Biochemist: Which surface of the target, deoxycytidylate deaminase from Streptomyces, does this 65-residue minibinder cover?

The target sequence is: MGPRQVKDLDGRPDWDTYFLGIAVAVAERGDCCRCRVGAVVVGADRRIVSTGYNGSYPGGPSCSAGECPRCLSEVPSGTSYEDCLETHAEANALLYADWASCQKSTIYITRSACKDCLKLIKSAGIHRIVWLERRRVVALRLR

The starting binder is: DREERIRELLKDLDPESRNFLFQLMRRNPDVSLSEFRKLLKEGKRRYPKDPGKMFAFVFKYIKGR

Predicted structure:
């Protein structure tokens, strides 16, 4: 479910609503039957640096293929994202991102970042993290 | 091959660290296995009980070259 629309004076979505909408579309490719997450890194110039969804590398373990014990367990859907064996959306976005372009950037994620991914985000020089809580846009400045 | 040797270097790490660091090394083929081994050793020394900080250290060093 995308963010509630917040519009600029000219009737277009504001930037945070716009990029979170893109992150929601990215999340649709998530390779977890229980939780699909999308991430978009956006530079200071408002250009997309990278995207990522939760999933493994080619040939790696796959939740949709039944190779993740956590996803085969009885834990409720949408919970315990931090226990997934696949690479998280935010980590995948950072793996493919140009390093220089991450400096002073914003990362948009369809849910709050996990503890370990927050450490990656900070180390990449990202200044701002924006995520969805249900349909509400939540932001945190890291620098 | 290089990938097999990378998996051997990572075999004792938690699954999240293994998956992330394996992909990091695949994306950075110019980083030697000798340098990677040194980075892993230093990351583990600095953050012996924090896998997330350990792999963020390795990530920053490699990507920030």
């Amino acid at each position: 479910m995308g963010p509630r629309q917040v519009k600029d004076l000219d009737g277009r979505p504001d930037w945070d609503t716009y990029f979170l909408g893109i992150a929601v579309a990215v999340a649709e490719r998530g390779d977890c039957c229980r939780c699909r997450v999308g991430a978009v890194v956006v530079g200071a110039d408002r250009r997309i640096v990278s995207t990522g969804y939760n999933g493994s590398y080619p040939g790696g373990p796959s939740c949709s293929a039944g190779e993740c014990p956590r996803c085969l367990s009885e834990v409720p859907s949408g919970t315990s994202y931090e226990d997934c064996l696949e690479t998280h959306a935010e980590a995948n976005a950072l793996l493919y991102a140009d390093w220089a372009s991450c400096q002073k950037s914003t990362i948009y994620i369809t849910r709050s970042a996990c503890k370990d991914c927050l450490k990656l985000i900070k180390s990449a020089g990202i200044h701002r993290i924006v995520w969805l809580e249900r349909r509400r846009v939540v932001a945190l400045r890291l620098r | 091959d290089r990938e097999e040797r990378i998996r051997e270097l990572l075999k004792d790490l938690d699954p999240e660290s293994r998956n992330f660091l394996f992909q990091l090394m695949r994306r950075n083929p110019d980083v030697s296995l000798s340098e990677f081994r040194k980075l892993l050793k230093e990351g583990k020394r600095r953050y012996p009980k924090d896998p997330g900080k350990m792999f963020a250290f390795v990530f920053k060093y490699i990507k920030g070259r």

Structural biologist: It covers a mostly helical patch. The target's A91, L95 and L120 form a hydrophobic center, bordered by Y57, T87, W99 and the charged D116 and K119. The binder lays its second and fourth helices across it. Every structure here is computed, and each outcome comes from scoring a predicted interface, with nothing measured.

Biochemist: Each variant is compared with the running best, initially the starting binder. How does the binder swap E16->F fare?

Structural biologist: Predicted binding is stronger, and F16 is carried forward. On the second helix, E16 puts a negative charge near the target's D116. Phenylalanine instead rests against the target's H88, D116 and C117, probably trading repulsion for packing. The binder's N19 also gains a hydrogen bond to the target's T87, although the fourth helix loses some contact.

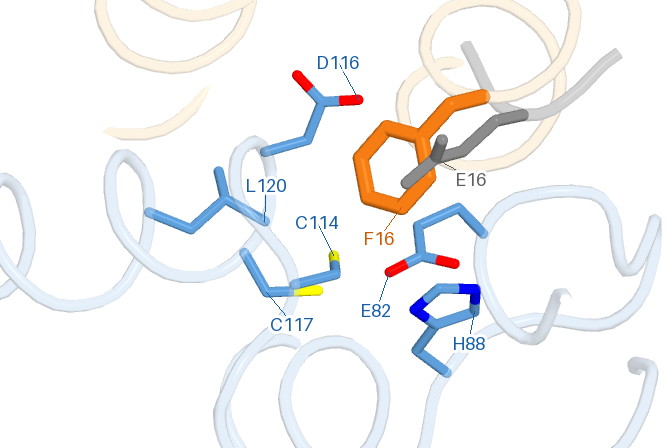
E16->F is shown with the old side chain gray, the new one orange, and target residues including H88, D116 and C117 blue. Throughout, dashed lines are the polar contacts of just the one model drawn; a bond that most other predictions lack is treated as absent in the text.

Biochemist: What about F20->D, a turn further along?

Structural biologist: That is a large predicted loss. F20 sits against the target's A91, L95 and L120, and with aspartate no reliable complex emerges. Burying a charge among those nonpolar side chains is likely to be costly.

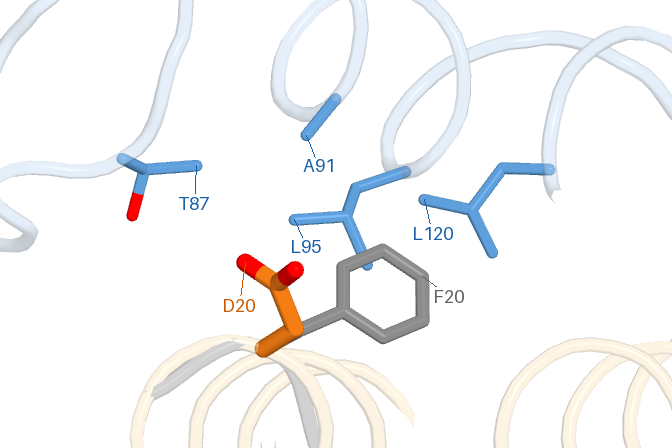
F20->D is laid onto the earlier design's pose beside the target's A91, L95 and L120.

Biochemist: What does N19->H do?

Structural biologist: It is predicted to weaken binding. The hydrogen bond to the target's T87 disappears, and histidine finds no lasting partner. The small amide seems to fit beside that loop better than a ring does.

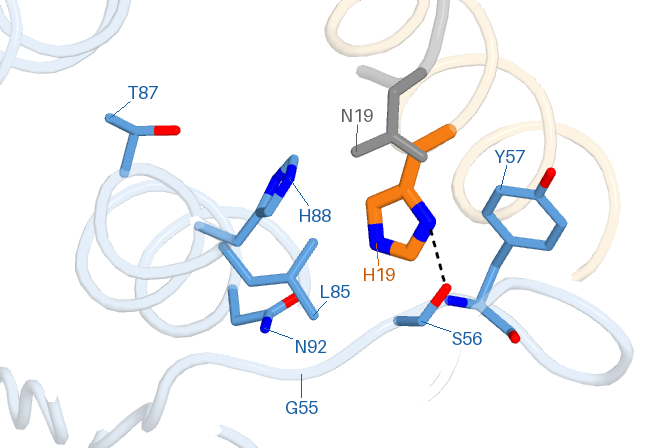
N19->H appears with the target's Y57, L85, T87 and H88.

Biochemist: And F22->L?

Structural biologist: This variant is inferior by the score. F22, on the second helix, leans on the target's Y57, while leucine keeps no consistent contact. The binder's P15 picks up the target's E82, but its Q23 loses the target's L95. Hydrophobicity alone appears insufficient here.

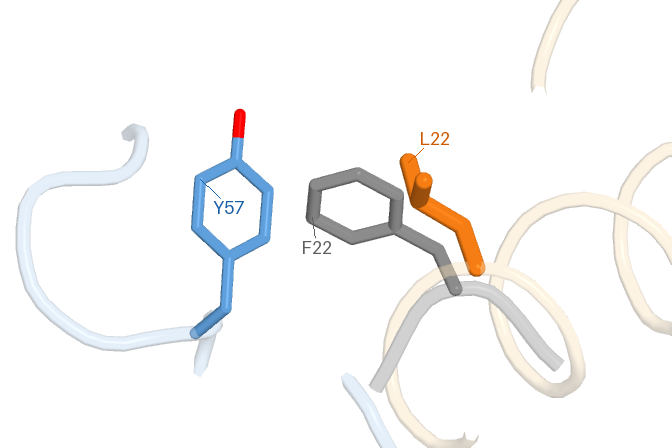
F22->L is drawn beside the target's Y57.

Biochemist: How does L24->M compare?

Structural biologist: The calculation strongly disfavors it. L24, also on the second helix, touches the target's L95, and the methionine variant cannot be placed with confidence. Leucine's branched shape may matter, but that contact hardly explains so large an effect.

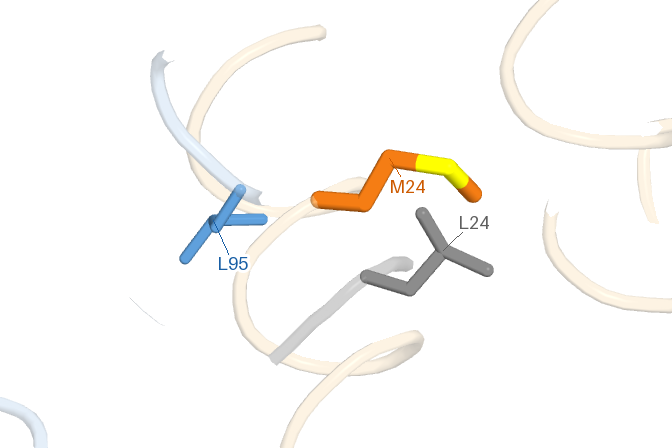
L24->M is shown next to the target's L95.

Biochemist: What happens with F22->G?

Structural biologist: Predicted binding is weaker. Contact between this position and the target's Y57 goes again, though the binder's F59 gains the target's L94. Glycine may also loosen the helix, but together with the leucine result, the simplest inference is that Y57 favors an aromatic partner here.

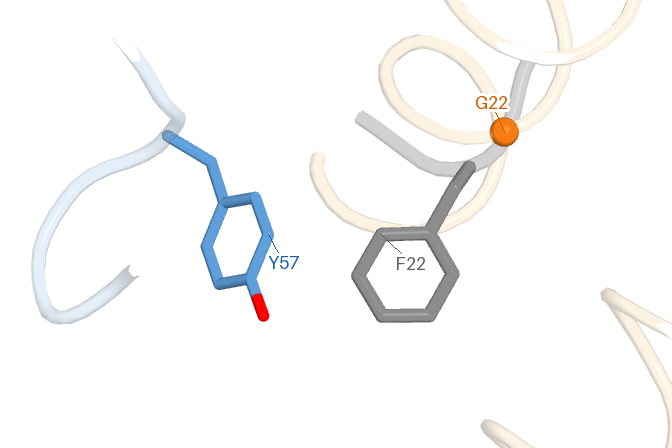
F22->G appears alongside the target's Y57.

Biochemist: And F20->R?

Structural biologist: Predicted binding is much weaker, and no dependable binding mode is found. Both charges now fare badly where phenylalanine covers the target's A91, L95 and L120, suggesting that this spot needs a nonpolar side chain.

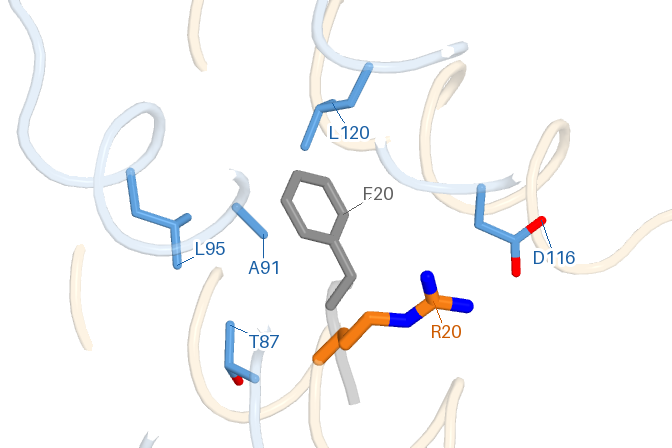
F20->R is drawn among the target's A91, L95, D116 and L120.

Biochemist: On the fourth helix, what comes of G52->Q?

Structural biologist: It gives a predicted gain, and Q52 joins F16 in the running best. Glycine only grazes the target's D116 and K119, whereas glutamine lies against both and hydrogen-bonds to D116. A neutral amide plausibly suits a site beside opposite charges. The binder's F55 and A56 also reach K119, and its R7 hydrogen-bonds to the target's Y57. In exchange, the binder gives up Q23's hydrogen bond to the target's T87 and D50's salt bridge to K119.

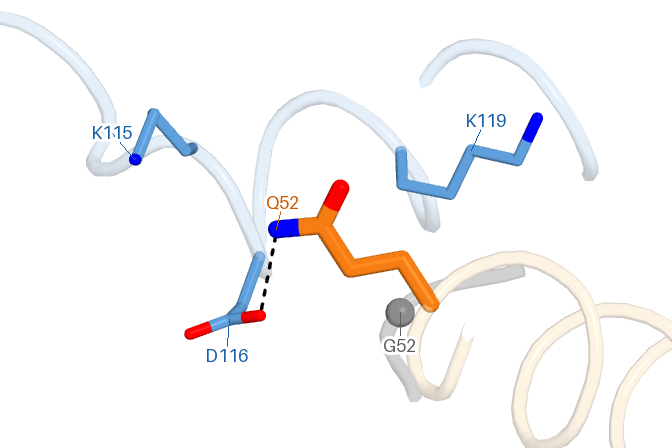
G52->Q is shown with the target's K115, D116 and K119.

Biochemist: What about G64->F, near the end of that helix?

Structural biologist: It is far inferior by the score. G64 makes only glancing contact with the target's W99, and phenylalanine leaves the binder's placement uncertain. There may be no room for a ring, or the helix end may need glycine's flexibility.

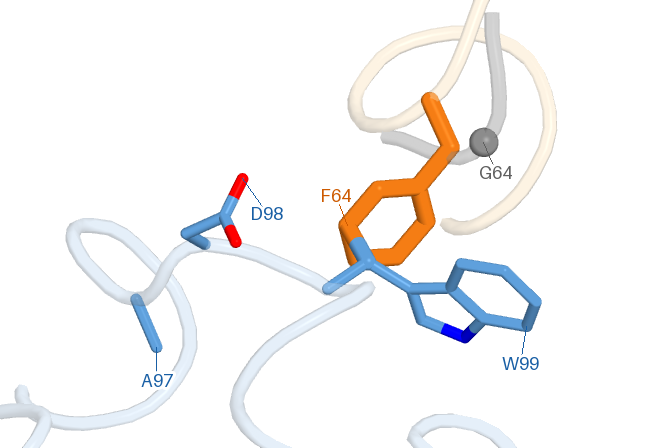
G64->F appears near the target's A97, D98 and W99.

Biochemist: How does F16->Y turn out?

Structural biologist: The predicted loss is large, with no trustworthy arrangement of the chains. In the running best, F16 nestles against the target's D116, C117 and L120. Tyrosine adds only a hydroxyl, so the site may be too tight for it or offer it no partner.

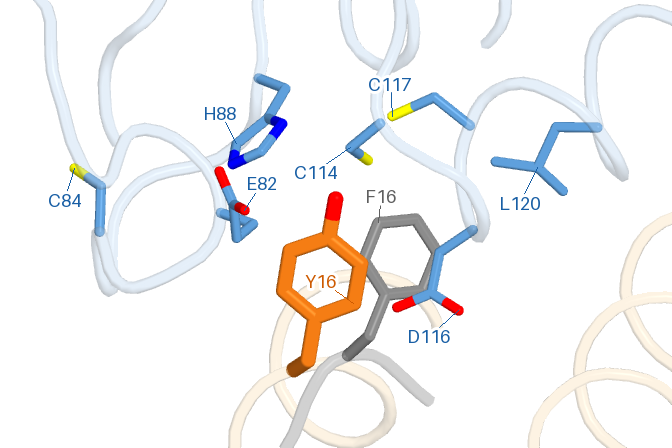
F16->Y is drawn with target residues including H88, D116, C117 and L120.

Biochemist: What is the result for Q23->D?

Structural biologist: That swap is predicted to weaken binding sharply. From the second helix, Q23 spans the target's Y57 and L95, and aspartate yields no convincing complex. It is shorter and charged, probably a poor match for a ring and a leucine.

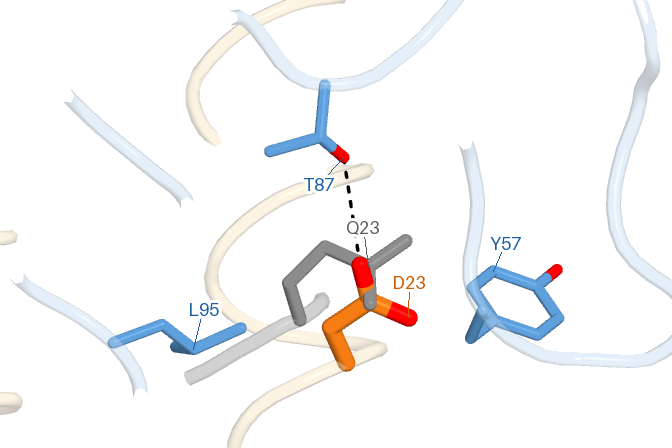
Q23->D is shown beside the target's Y57, T87 and L95.

Biochemist: And R26->F, further along that helix?

Structural biologist: It is heavily disfavored by the calculation. R26 lies against the target's Y57, and with phenylalanine the prediction settles on no clear complex. Having a tyrosine nearby apparently does not make every position suitable for another ring.

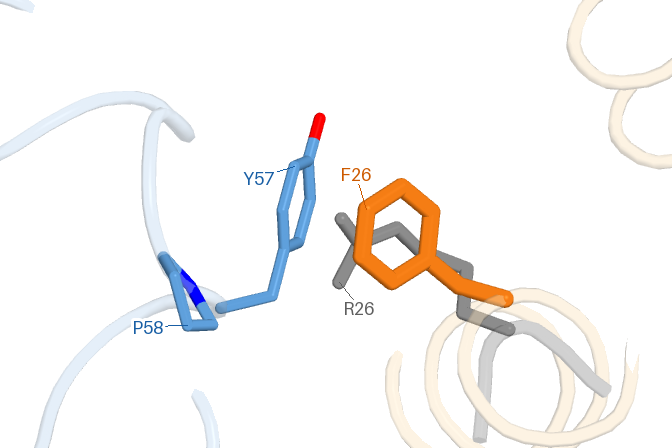
R26->F appears with the target's Y57 and P58.

Biochemist: What does R26->I give?

Structural biologist: Another large predicted loss, again without a reliable model to show what becomes of the contact with the target's Y57. Isoleucine branches close to the backbone and, like phenylalanine, may lack the flexible reach of arginine.

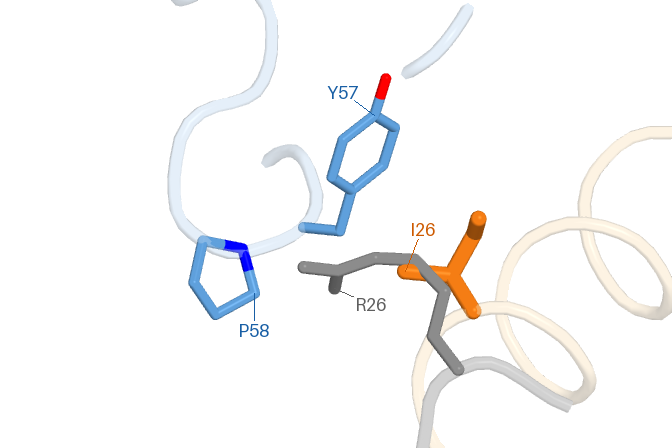
R26->I is drawn next to the target's Y57 and P58.

Biochemist: How about F55->W?

Structural biologist: Predicted binding is far weaker. F55, on the fourth helix, fits against the target's D116, K119 and L120. The tryptophan variant has no well-defined placement, perhaps because the larger ring system crowds an already filled space.

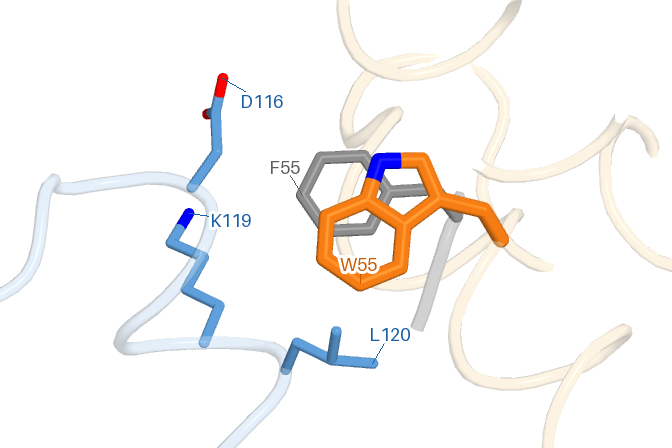
F55->W is shown among the target's D116, K119 and L120.

Biochemist: What follows from K53->E?

Structural biologist: The calculation favors it, so the running best now holds F16, Q52 and E53. On the fourth helix, K53 scarcely meets the target's K119, which carries the same charge. Glutamate settles against that lysine and forms a salt bridge. The other contacts hold, making charge complementarity the likely cause.

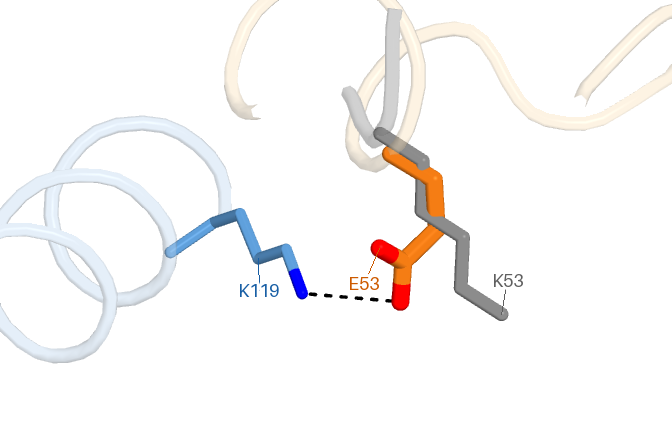
K53->E appears beside the target's K119.

Biochemist: In that background, what does Q52->G do?

Structural biologist: It is predicted to weaken binding greatly. Glutamine's packing against the target's K115, D116 and K119 largely vanishes, along with its hydrogen bond to D116. The binder's E53 loses its salt bridge, F55 loses K119, and F16 trades the target's L120 for H88. The binder's D50 regains its bridge to K119, evidently without compensating. Q52 seems to support its neighbors' contacts as well as making its own.

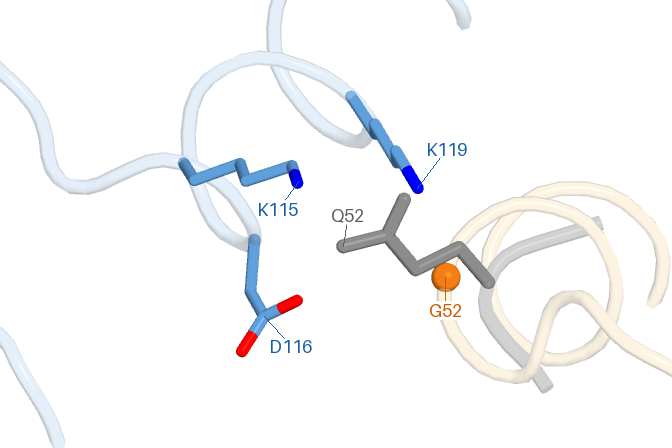
Q52->G is drawn with the target's K115, D116 and K119.

Biochemist: And F55->V?

Structural biologist: By the score, it is far inferior. Where phenylalanine covers the target's D116, K119 and L120, valine just brushes L120. The binder's F59 and K60 also lose the target's S123, though its D50 pairs with K119. With tryptophan disfavored too, this position appears to need something of phenylalanine's size.

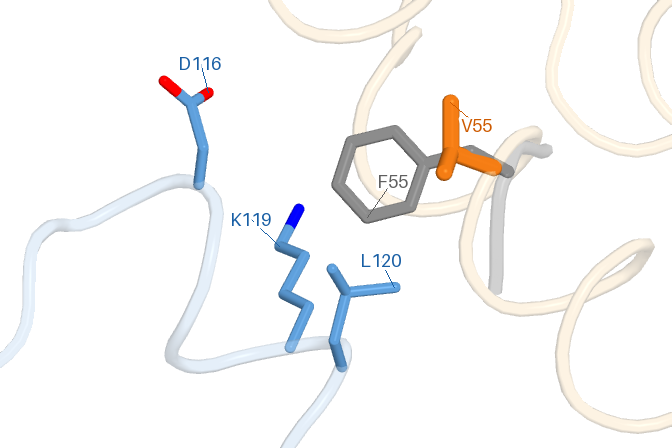
F55->V is shown near the target's D116, K119 and L120.

Biochemist: Where does R26->M land?

Structural biologist: Predicted binding is essentially unchanged, and the running best keeps R26. Methionine has no persistent contact with the target, so arginine's contact with the target's Y57 looks dispensable. The trouble with phenylalanine and isoleucine therefore more likely lies in their shapes, while a long, flexible chain is tolerated.

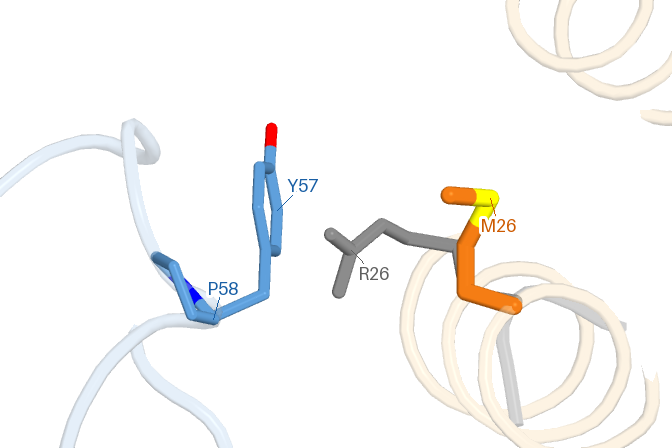
R26->M appears alongside the target's Y57 and P58.

Biochemist: What about F16->M?

Structural biologist: That brings a large predicted loss, and no credible complex is modelled. Methionine is hydrophobic but lacks the flat ring that meets the target's D116, C117 and L120. Taken with tyrosine, it suggests a site selective for both shape and polarity.

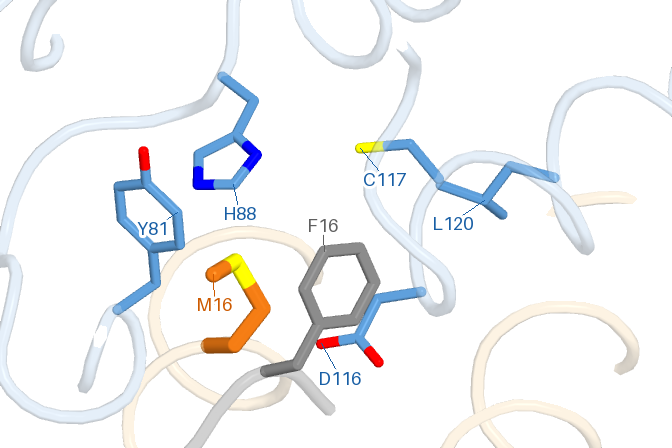
F16->M is drawn with target residues including H88, D116, C117 and L120.

Biochemist: Which design is best overall?

Structural biologist: The one combining E16->F, G52->Q and K53->E. Its predicted binding is much stronger than the starting binder's, and its interface is modelled with confidence.

Its sequence is: DREERIRELLKDLDPFSRNFLFQLMRRNPDVSLSEFRKLLKEGKRRYPKDPQEMFAFVFKYIKGR

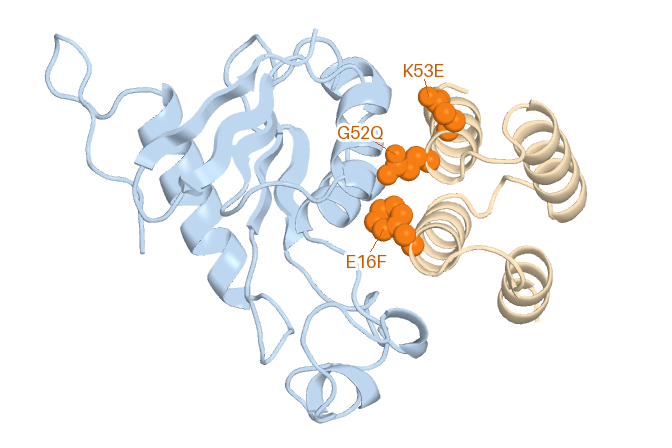
The whole final complex is shown with the target pale blue, the binder pale orange, and side chains that differ from the start as orange spheres.

Biochemist: So what does this target want from a binder?

Structural biologist: The predictions favor a closely fitted nonpolar center, with the binder's F20 over the target's A91, L95 and L120, its L24 on L95, and its F16 and F55 around the target's D116 and L120. At the charged edge, they favor a binder glutamine at 52 to hydrogen-bond with D116 and a glutamate at 53 to pair with the target's K119. Toward the target's Y57 and T87, they prefer the binder's aromatic F22 and the amides N19 and Q23, with a flexible chain at 26. The binder's F59, K60 and K63 cover the target's W99, and its R27 meets the target's L95 and Y96, though no swap tests those positions.

On the binder, the calculations argue against placing like charges beside the target's D116 or K119, a charge at 20, aspartate at 23, glycine at 52, rigid or branched hydrophobes at 26, and a bulky ring at 64. Even conservative swaps at 16, 22, 24 and 55 are disfavored, so side-chain shape appears to matter alongside hydrophobicity.